Researcher: The target is a PPM-type phosphatase domain-containing protein from Cuniculiplasma, possibly just one domain of it. The site in question is mostly loops, with a little helix.

The target sequence is MIFKNNFFTVQYSIDTDTGLIRNNNEDSARIESFTGHNKKEFLIAALADGVGGMSDGEIASRDSVNIFMETMLIEINSETFSSKSISSIEKCMLEANDYVLSRNKKKKSSEYMASTLSTFVLDEQNITFANSGDSELMLFDEKLRILSEVHREPFTGYLTSCIGVDNIPVIHAGSIKLHKNDILLLSSDGLTDMVSDELISNILSNRQKTTDQLISDLKEAAFNNGGRDNITIILCKIEDA

The starting minibinder, 68 residues long, is MSDAERASALFDAQFRDDNGRLLPVTAEEIFRFYTDRGWKPKLIPLNPDAIFVIAEKDGEGSLFRLPR

Here is the predicted structure of the unmutated complex.
């Protein structure tokens, strides 16, 4: 898929896979382009990992992504979006949280659903991002670095925040400027738990490969290391307009 | 009585006072409580109104809402 604005041409791909061990895929993701205020083009991405072992995890992840996308579409139509992008994306994260939370208030405790949510919006040269959970947004510009906080206790692996459970989840949001040759990688933990940062960097360094080919290589690496969880990947290559 | 119901009853016996109020408890203490009983916690947010624990045992998930 190709996205264009006045600053960049962006090649992007999305893929999701149940993996080799799980019986169902509780991940959800979308990446779509929209025209907003002043005829500006925006690229909006959302990735959610439903909490495993819950029967409604796939519903929670899907609703989280869909509510985020719907509310973000409203926000990009405001002429003040660019000056308020961090508060706007936080608002959309909270709308997704409130929706899932309201569904849970009608459920027994054994039927409660939850999800991570990790998102970004490309506006001109900048992305604004937000995360609650243990999905990772990474930037590769010769070195790989994680942009968002990961809300996971490092030794036990339990999540320290998600959406749908608390009135006010922990959300980490920020904004960065992109440059040509940057690669954005947004991924559920099915990739990053199986594949080291060093191997991810080595795969992404193959600049001649398409986003589809790079995603295929990342998935293959995860499968070679066990494929134990659902794996969902959004990959963007940033090029000059 | 399910395993999840037994865990909730044991949690209340260990971590609540005579008035049913939650004693001061850390995420580490909660994690240990569940792991000692064969659960694998996946989520422990410590919020002002309640503590939430999502954990699995034998491939089955459960959410424990622990009001303060």
């Amino acid at each position: 898929m190709i996205f264009k604005n006045n600053f960049f041409t962006v090649q992007y791909s999305i893929d999701t896979d149940t993996g080799l061990i799980r019986n169902n895929n509780e991940d959800s993701a979308r990446i779509e382009s929209f025209t907003g205020h002043n005829k500006k083009e925006f690229l909006i991405a959302a990735l959610a990992d439903g909490v495993g072992g819950m029967s409604d995890g796939e519903i929670a992840s899907r609703d989280s992504v869909n509510i985020f996308m719907e509310t973000m579409l409203i926000e990009i139509n405001s002429e003040t979006f660019s000056s308020k992008s961090i508060s706007s994306i936080e608002k959309c994260m909270l709308e997704a949280n409130d929706y899932v939370l309201s569904r849970n208030k009608k459920k027994k405790s054994s039927e409660y659903m939850a999800s991570t949510l990790s998102t970004f919006v490309l506006d001109e040269q900048n992305i604004t991002f937000a995360n609650s959970g243990d999905s990772e947004l990474m930037l590769f510009d010769e070195k790989l670095r994680i942009l968002s906080e990961v809300h996971r206790e490092p030794f036990t692996g339990y999540l320290t925040s998600c959406i749908g459970v608390d009135n006010i989840p922990v959300i980490h949001a920020g904004s960065i400027k992109l440059h040509k040759n940057d690669i954005l990688l947004l991924s559920s933990d099915g990739l990053t738990d199986m594949v080291s940062d060093e191997l991810i960097s080595n795969i992404l360094s193959n600049r001649q490969k398409t986003t589809d080919q790079l995603i295929s290589d990342l998935k293959e690496a995860a499968f070679n290391n066990g494929g134990r969880d659902n794996i969902t990947i959004i990959l963007c290559k940033i090029e000059d307009a | 009585m399910s395993d999840a119901e037994r865990a909730s009853a044991l949690f209340d016996a260990q971590f609540r006072d005579d008035n049913g109020r939650l004693l001061p408890v850390t995420a580490e203490e909660i994690f240990r409580f569940y792991t000692d009983r064969g659960w694998k916690p996946k989520l422990i947010p410590l919020n002002p109104d309640a503590i939430f624990v999502i954990a699995e045992k034998d491939g089955e998930g459960s959410l424990f809402r622990l009001p303060r």

Modeller: Every structure and outcome here is computed, and none is measured at the bench. The starting design has no reliable placement on the target.

Researcher: What does I54V+L63G do, in binder strands 2 and 3?

Modeller: Neither original residue has contacts we can trust. The mutant ranks worse and is still not placed reliably, so contacts cannot explain why.

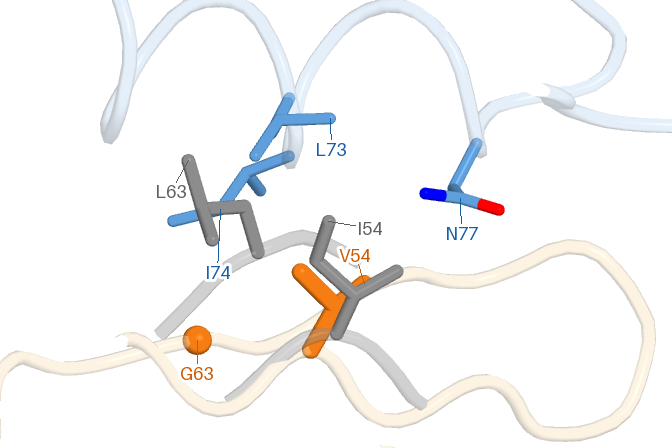
I54V+L63G near target L73, I74 and N77, with the old binder laid onto the new pose; old side chains are gray, new ones orange and target residues blue. Dashes in these pictures mark polar contacts in a single prediction; the text follows the consensus of the predictions, so the two can differ.

Researcher: And F52M+E56F, both in strand 2?

Modeller: Again, the old residues have no dependable partners. This pair is predicted to be deleterious, and the pose stays too uncertain to interpret.

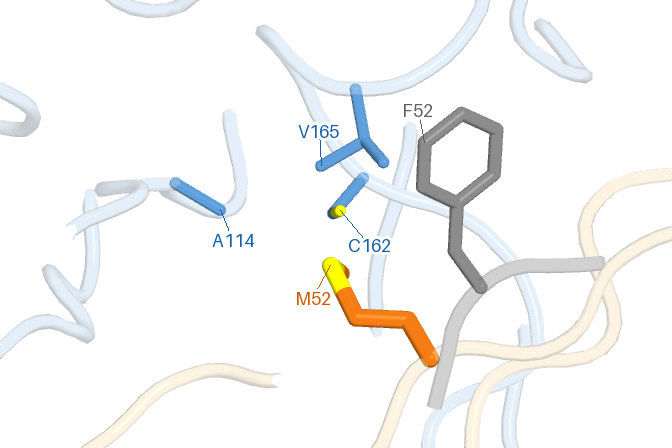
F52M with target A114, C162 and V165.

Researcher: What about P45S+I54V?

Modeller: P45 is in strand 1 and, like I54, has no established contact. The mutant ranks far better and becomes the parent. Binder S45 hydrogen-bonds to target D166, and binder V54 rests against target M54. Replacing proline may regularize the strand while supplying a hydroxyl, though neither substitution is tested alone.

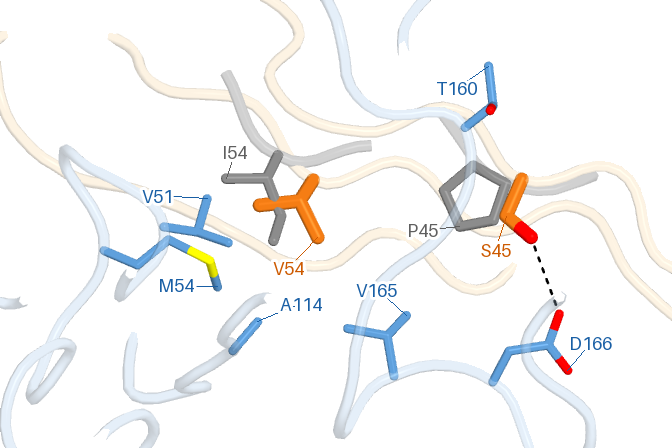
P45S+I54V with target V51, M54, A114, T160, V165 and D166.

Researcher: How does A27I+F31I fare in helix 2?

Modeller: Binder A27 grazes target Y158, while F31 lies against T156 and Y158. The result ranks far worse, with no trustworthy pose. Isoleucine may crowd position 27 or poorly replace the flat ring at 31.

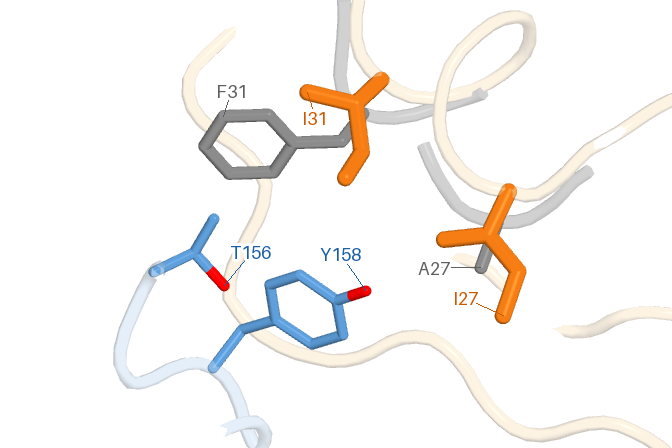
A27I+F31I with target T156 and Y158.

Researcher: And N47L+E56D?

Modeller: Binder N47, in strand 1, touches and hydrogen-bonds to target D166; E56 just brushes G53. The pair is predicted to be strongly deleterious, and the placement becomes uncertain. Leucine's side chain cannot donate a hydrogen bond, which may be the cost.

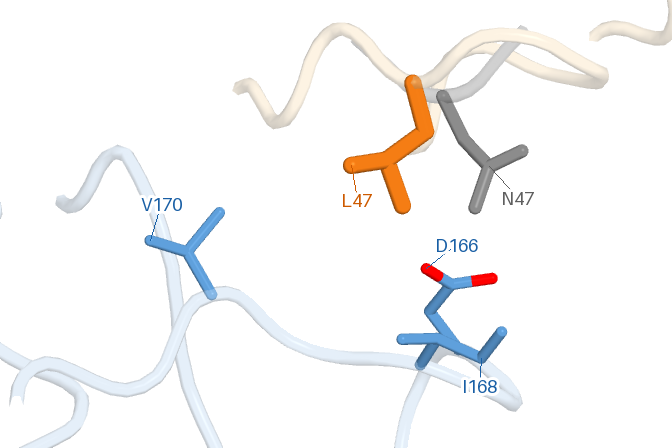
N47L with target D166, I168 and V170.

Researcher: What happens with L43I+N47F?

Modeller: Binder L43, in strand 1, nestles against target L159, T160, S161, C162 and V165, and N47 bonds to D166. This ranks far worse, without a dependable pose. Phenylalanine lacks the amide, and isoleucine's branching near the backbone might also fit poorly.

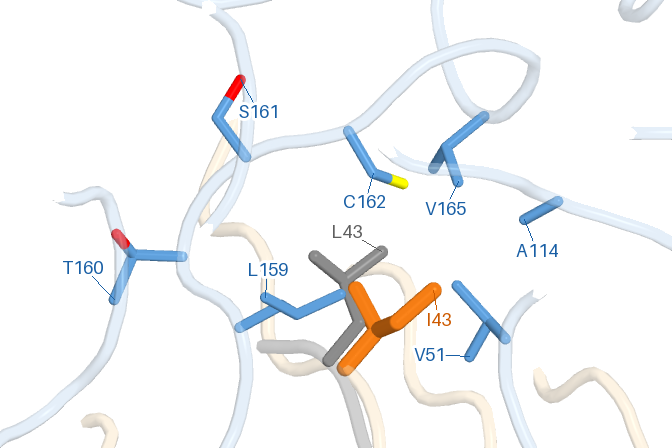
L43I with target V51, A114, L159, T160, S161, C162 and V165.

Researcher: And P41K+N47G?

Modeller: Binder P41, also in strand 1, only skims target Y158, while N47 holds D166. The prediction is strongly deleterious, with no reliable placement. Glycine removes the bonding side chain, and losing proline may loosen the strand.

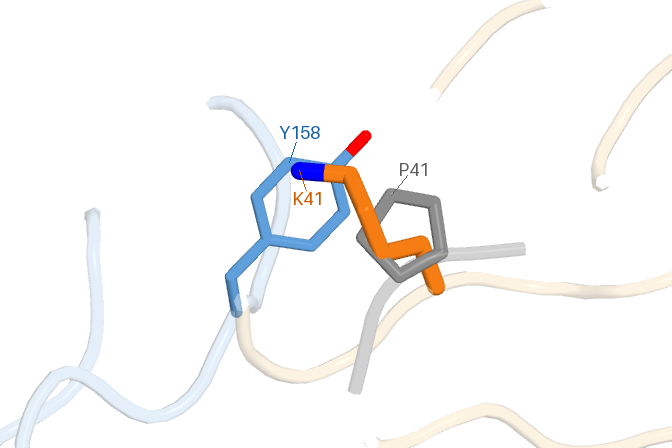
P41K with target Y158.

Researcher: What does I44M+L63F do?

Modeller: Binder I44 leans on target Y158 and pairs its backbone with L159. Binder L63 makes a backbone hydrogen bond with S109 and touches Y112. The mutant ranks worse. All those contacts persist, and F63 also presses on S109 and V165. The ring may be too bulky, or methionine may support the strand less well.

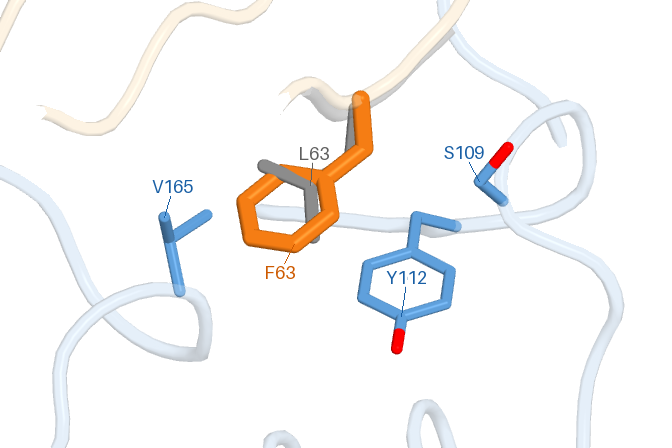
L63F with target S109, Y112 and V165.

Researcher: How about F31Y+R65Q?

Modeller: Binder F31 sits against target T156 and Y158; R65, in strand 3, has no lasting target contact. The pair is predicted to be beneficial and joins the parent. Y31 keeps the ring and the same partners, and Q65 stays unengaged, so the contacts leave the gain unexplained.

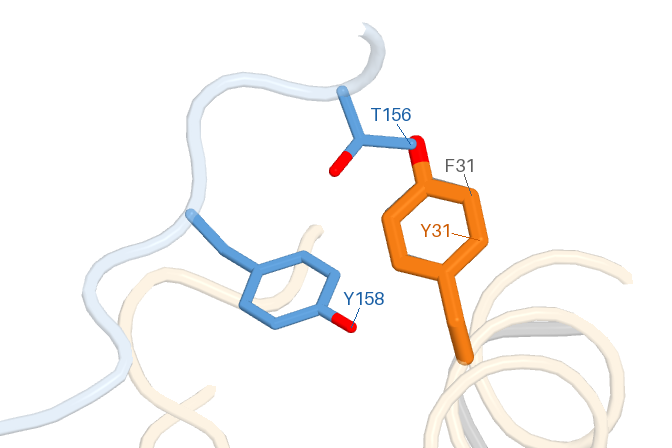
F31Y with target T156 and Y158.

Researcher: And N47T+Q65W?

Modeller: Binder N47 bonds to target D166, while Q65 has no regular partner. This one ranks worse. T47 only grazes D166, and W65 finds no partner either. Threonine is polar but probably too short to reproduce asparagine's bond.

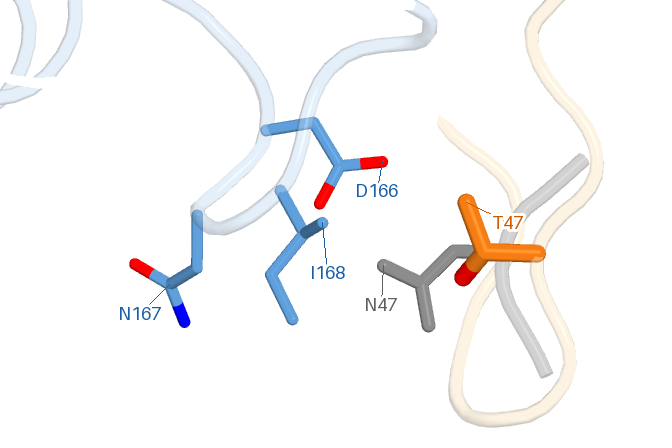
N47T with target D166, N167 and I168.

Researcher: What about F52R+E60Q?

Modeller: Binder F52 lies against target V165 and D166, and E60, in strand 3, against S110. The mutant ranks better, and both substitutions carry forward. R52 keeps the packing and adds a salt bridge to D166, while Q60 hydrogen-bonds to the S110 backbone. Arginine plausibly suits a spot where a hydrophobic residue adjoins an acid, though either substitution could contribute.

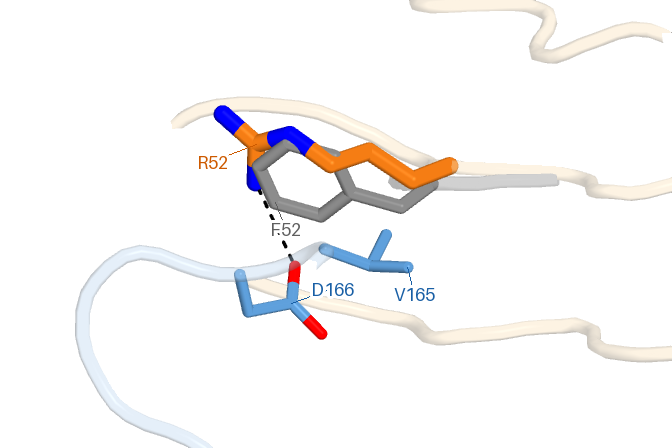
F52R with target V165 and D166.

Researcher: And L43F+L63A?

Modeller: Binder L43 contacts target L159 through C162 and V165; L63 meets S109 and Y112. Together the substitutions are predicted to be beneficial, giving a new parent. Both positions keep their partners, and binder V54 now also reaches V165. The ring may fill its space better, while alanine may let the sheet settle closer.

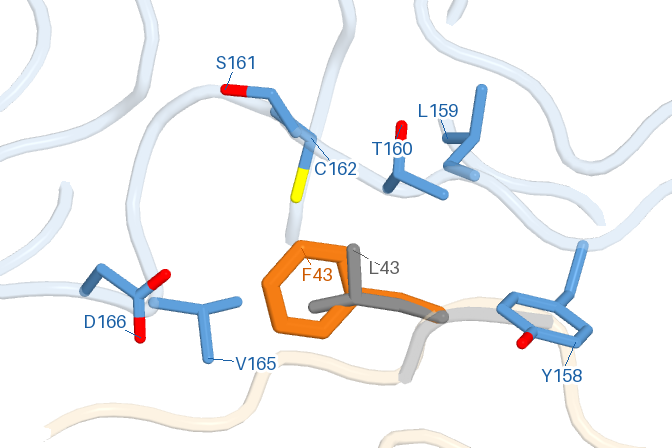
L43F with target Y158, L159, T160, S161, C162, V165 and D166.

Researcher: How does N47Y+Q60S do?

Modeller: In this parent, binder N47 still bonds to target D166, and Q60 just brushes G53. The mutant ranks far worse and has no credible pose. Tyrosine can donate a hydrogen bond, but its hydroxyl probably sits too far out to replace the amide.

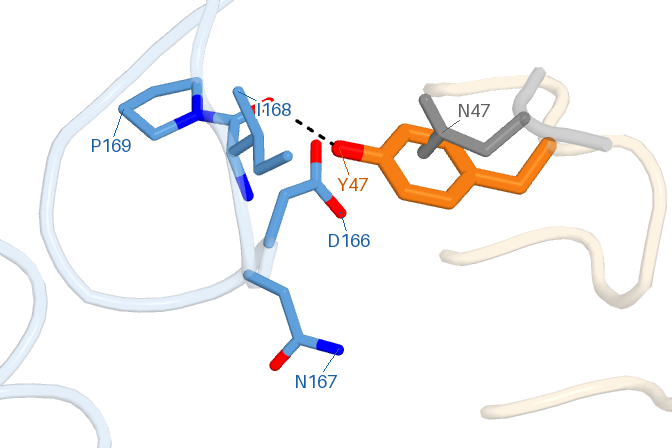
N47Y with target D166, N167, I168 and P169.

Researcher: What about F43Y+R52K?

Modeller: Binder F43 sits against target L159 through C162 and V165, while R52 touches V165 and forms the salt bridge with D166. The prediction is strongly deleterious. Yet Y43 keeps its packing and bonds to D166, K52 retains the salt bridge and bonds to the V165 backbone, and binder Q65 bonds to Y112. Binder S62 does lose its hydrogen bond to target S109. Burying a hydroxyl may be costly or shift the sheet, but the contacts do not settle it.

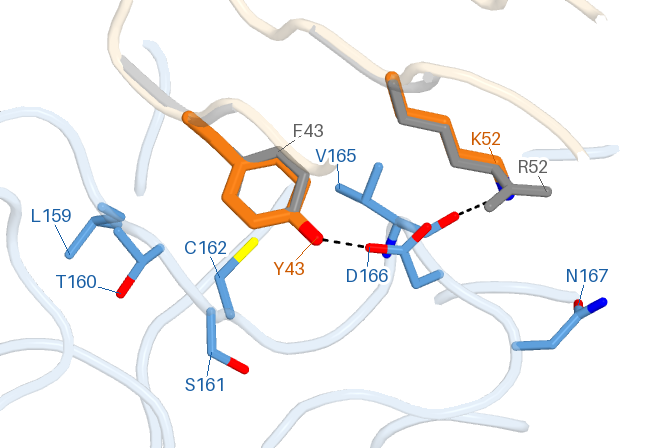
F43Y+R52K with target L159, T160, S161, C162, V165, D166 and N167.

Researcher: And R52L+S62A?

Modeller: Binder R52 pairs its charge with target D166, and S62, in strand 3, hydrogen-bonds to S109. This ranks far worse. L52 still touches V165 and D166 but has no salt bridge, A62 merely skims S109 and S110, and binder K42 loses contact with V51. The missing polar interactions are the likely cause, though their shares cannot be separated.

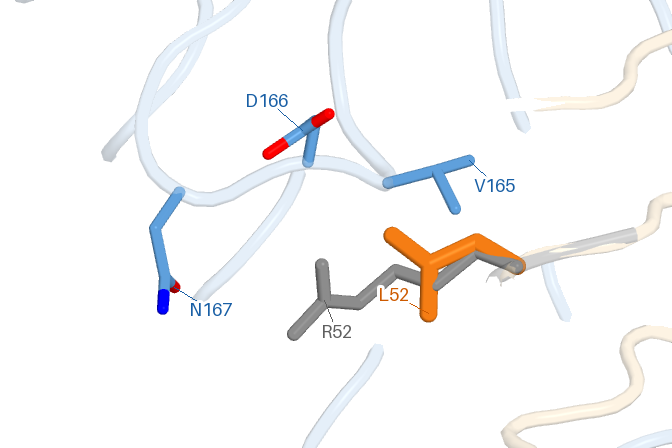
R52L with target V165, D166 and N167.

Researcher: What does S45V+A63V do?

Modeller: Binder S45 hydrogen-bonds to target D166; A63 pairs its backbone with S109 and touches Y112. The pair is predicted to be strongly deleterious, and the pose becomes unreliable. Valine lacks serine's hydroxyl, and its branching may crowd position 63.

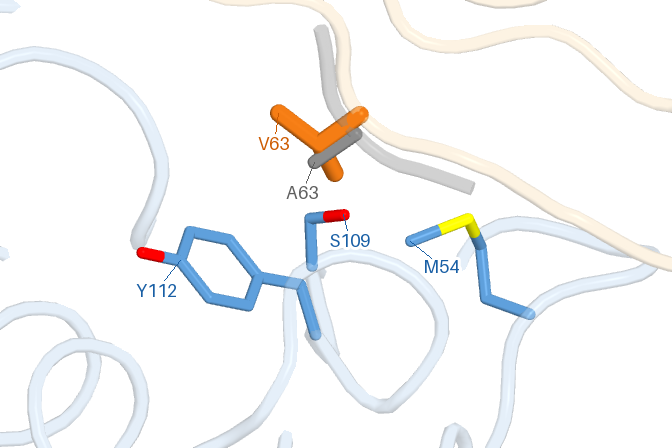
A63V with target M54, S109 and Y112.

Researcher: Which design comes out best overall?

Modeller: The parent carrying F31Y+L43F+P45S+F52R+I54V+E60Q+L63A+R65Q ranks far better than the start, and its interface is predicted with confidence.

Its sequence is MSDAERASALFDAQFRDDNGRLLPVTAEEIYRFYTDRGWKPKFISLNPDAIRVVAEKDGQGSAFQLPR

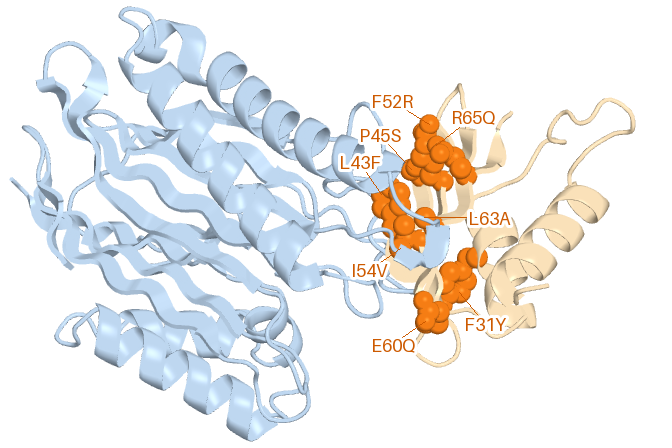
The whole final complex, with the target pale blue, the binder pale orange and side chains that differ from the start as orange spheres.

Researcher: So what does this target want from a binder?

Modeller: The predictions favor strands that make backbone hydrogen bonds to the target: binder K42 and I44 with L159, G61 with G53, and A63 with S109. Around target D166, they favor well-placed donors and a positive charge, supplied by binder S45, N47 and R52. Binder S62 offers a hydroxyl to S109.

For packing, they favor phenylalanine at binder 43 against target L159 through C162 and V165, an aromatic ring at 31 against T156 and Y158, valine at 54 against M54 and V165, and alanine at 63 beside Y112.

They argue against replacing N47, since every mutant that does so ranks worse, and against removing the hydroxyls at 45 and 62. Tyrosine at 43, lysine or leucine at 52, and glycine, valine or phenylalanine at 63 also appear only in mutants that rank worse. Extra contacts alone do not ensure a better prediction, and because the substitutions come in pairs, each single preference remains an inference.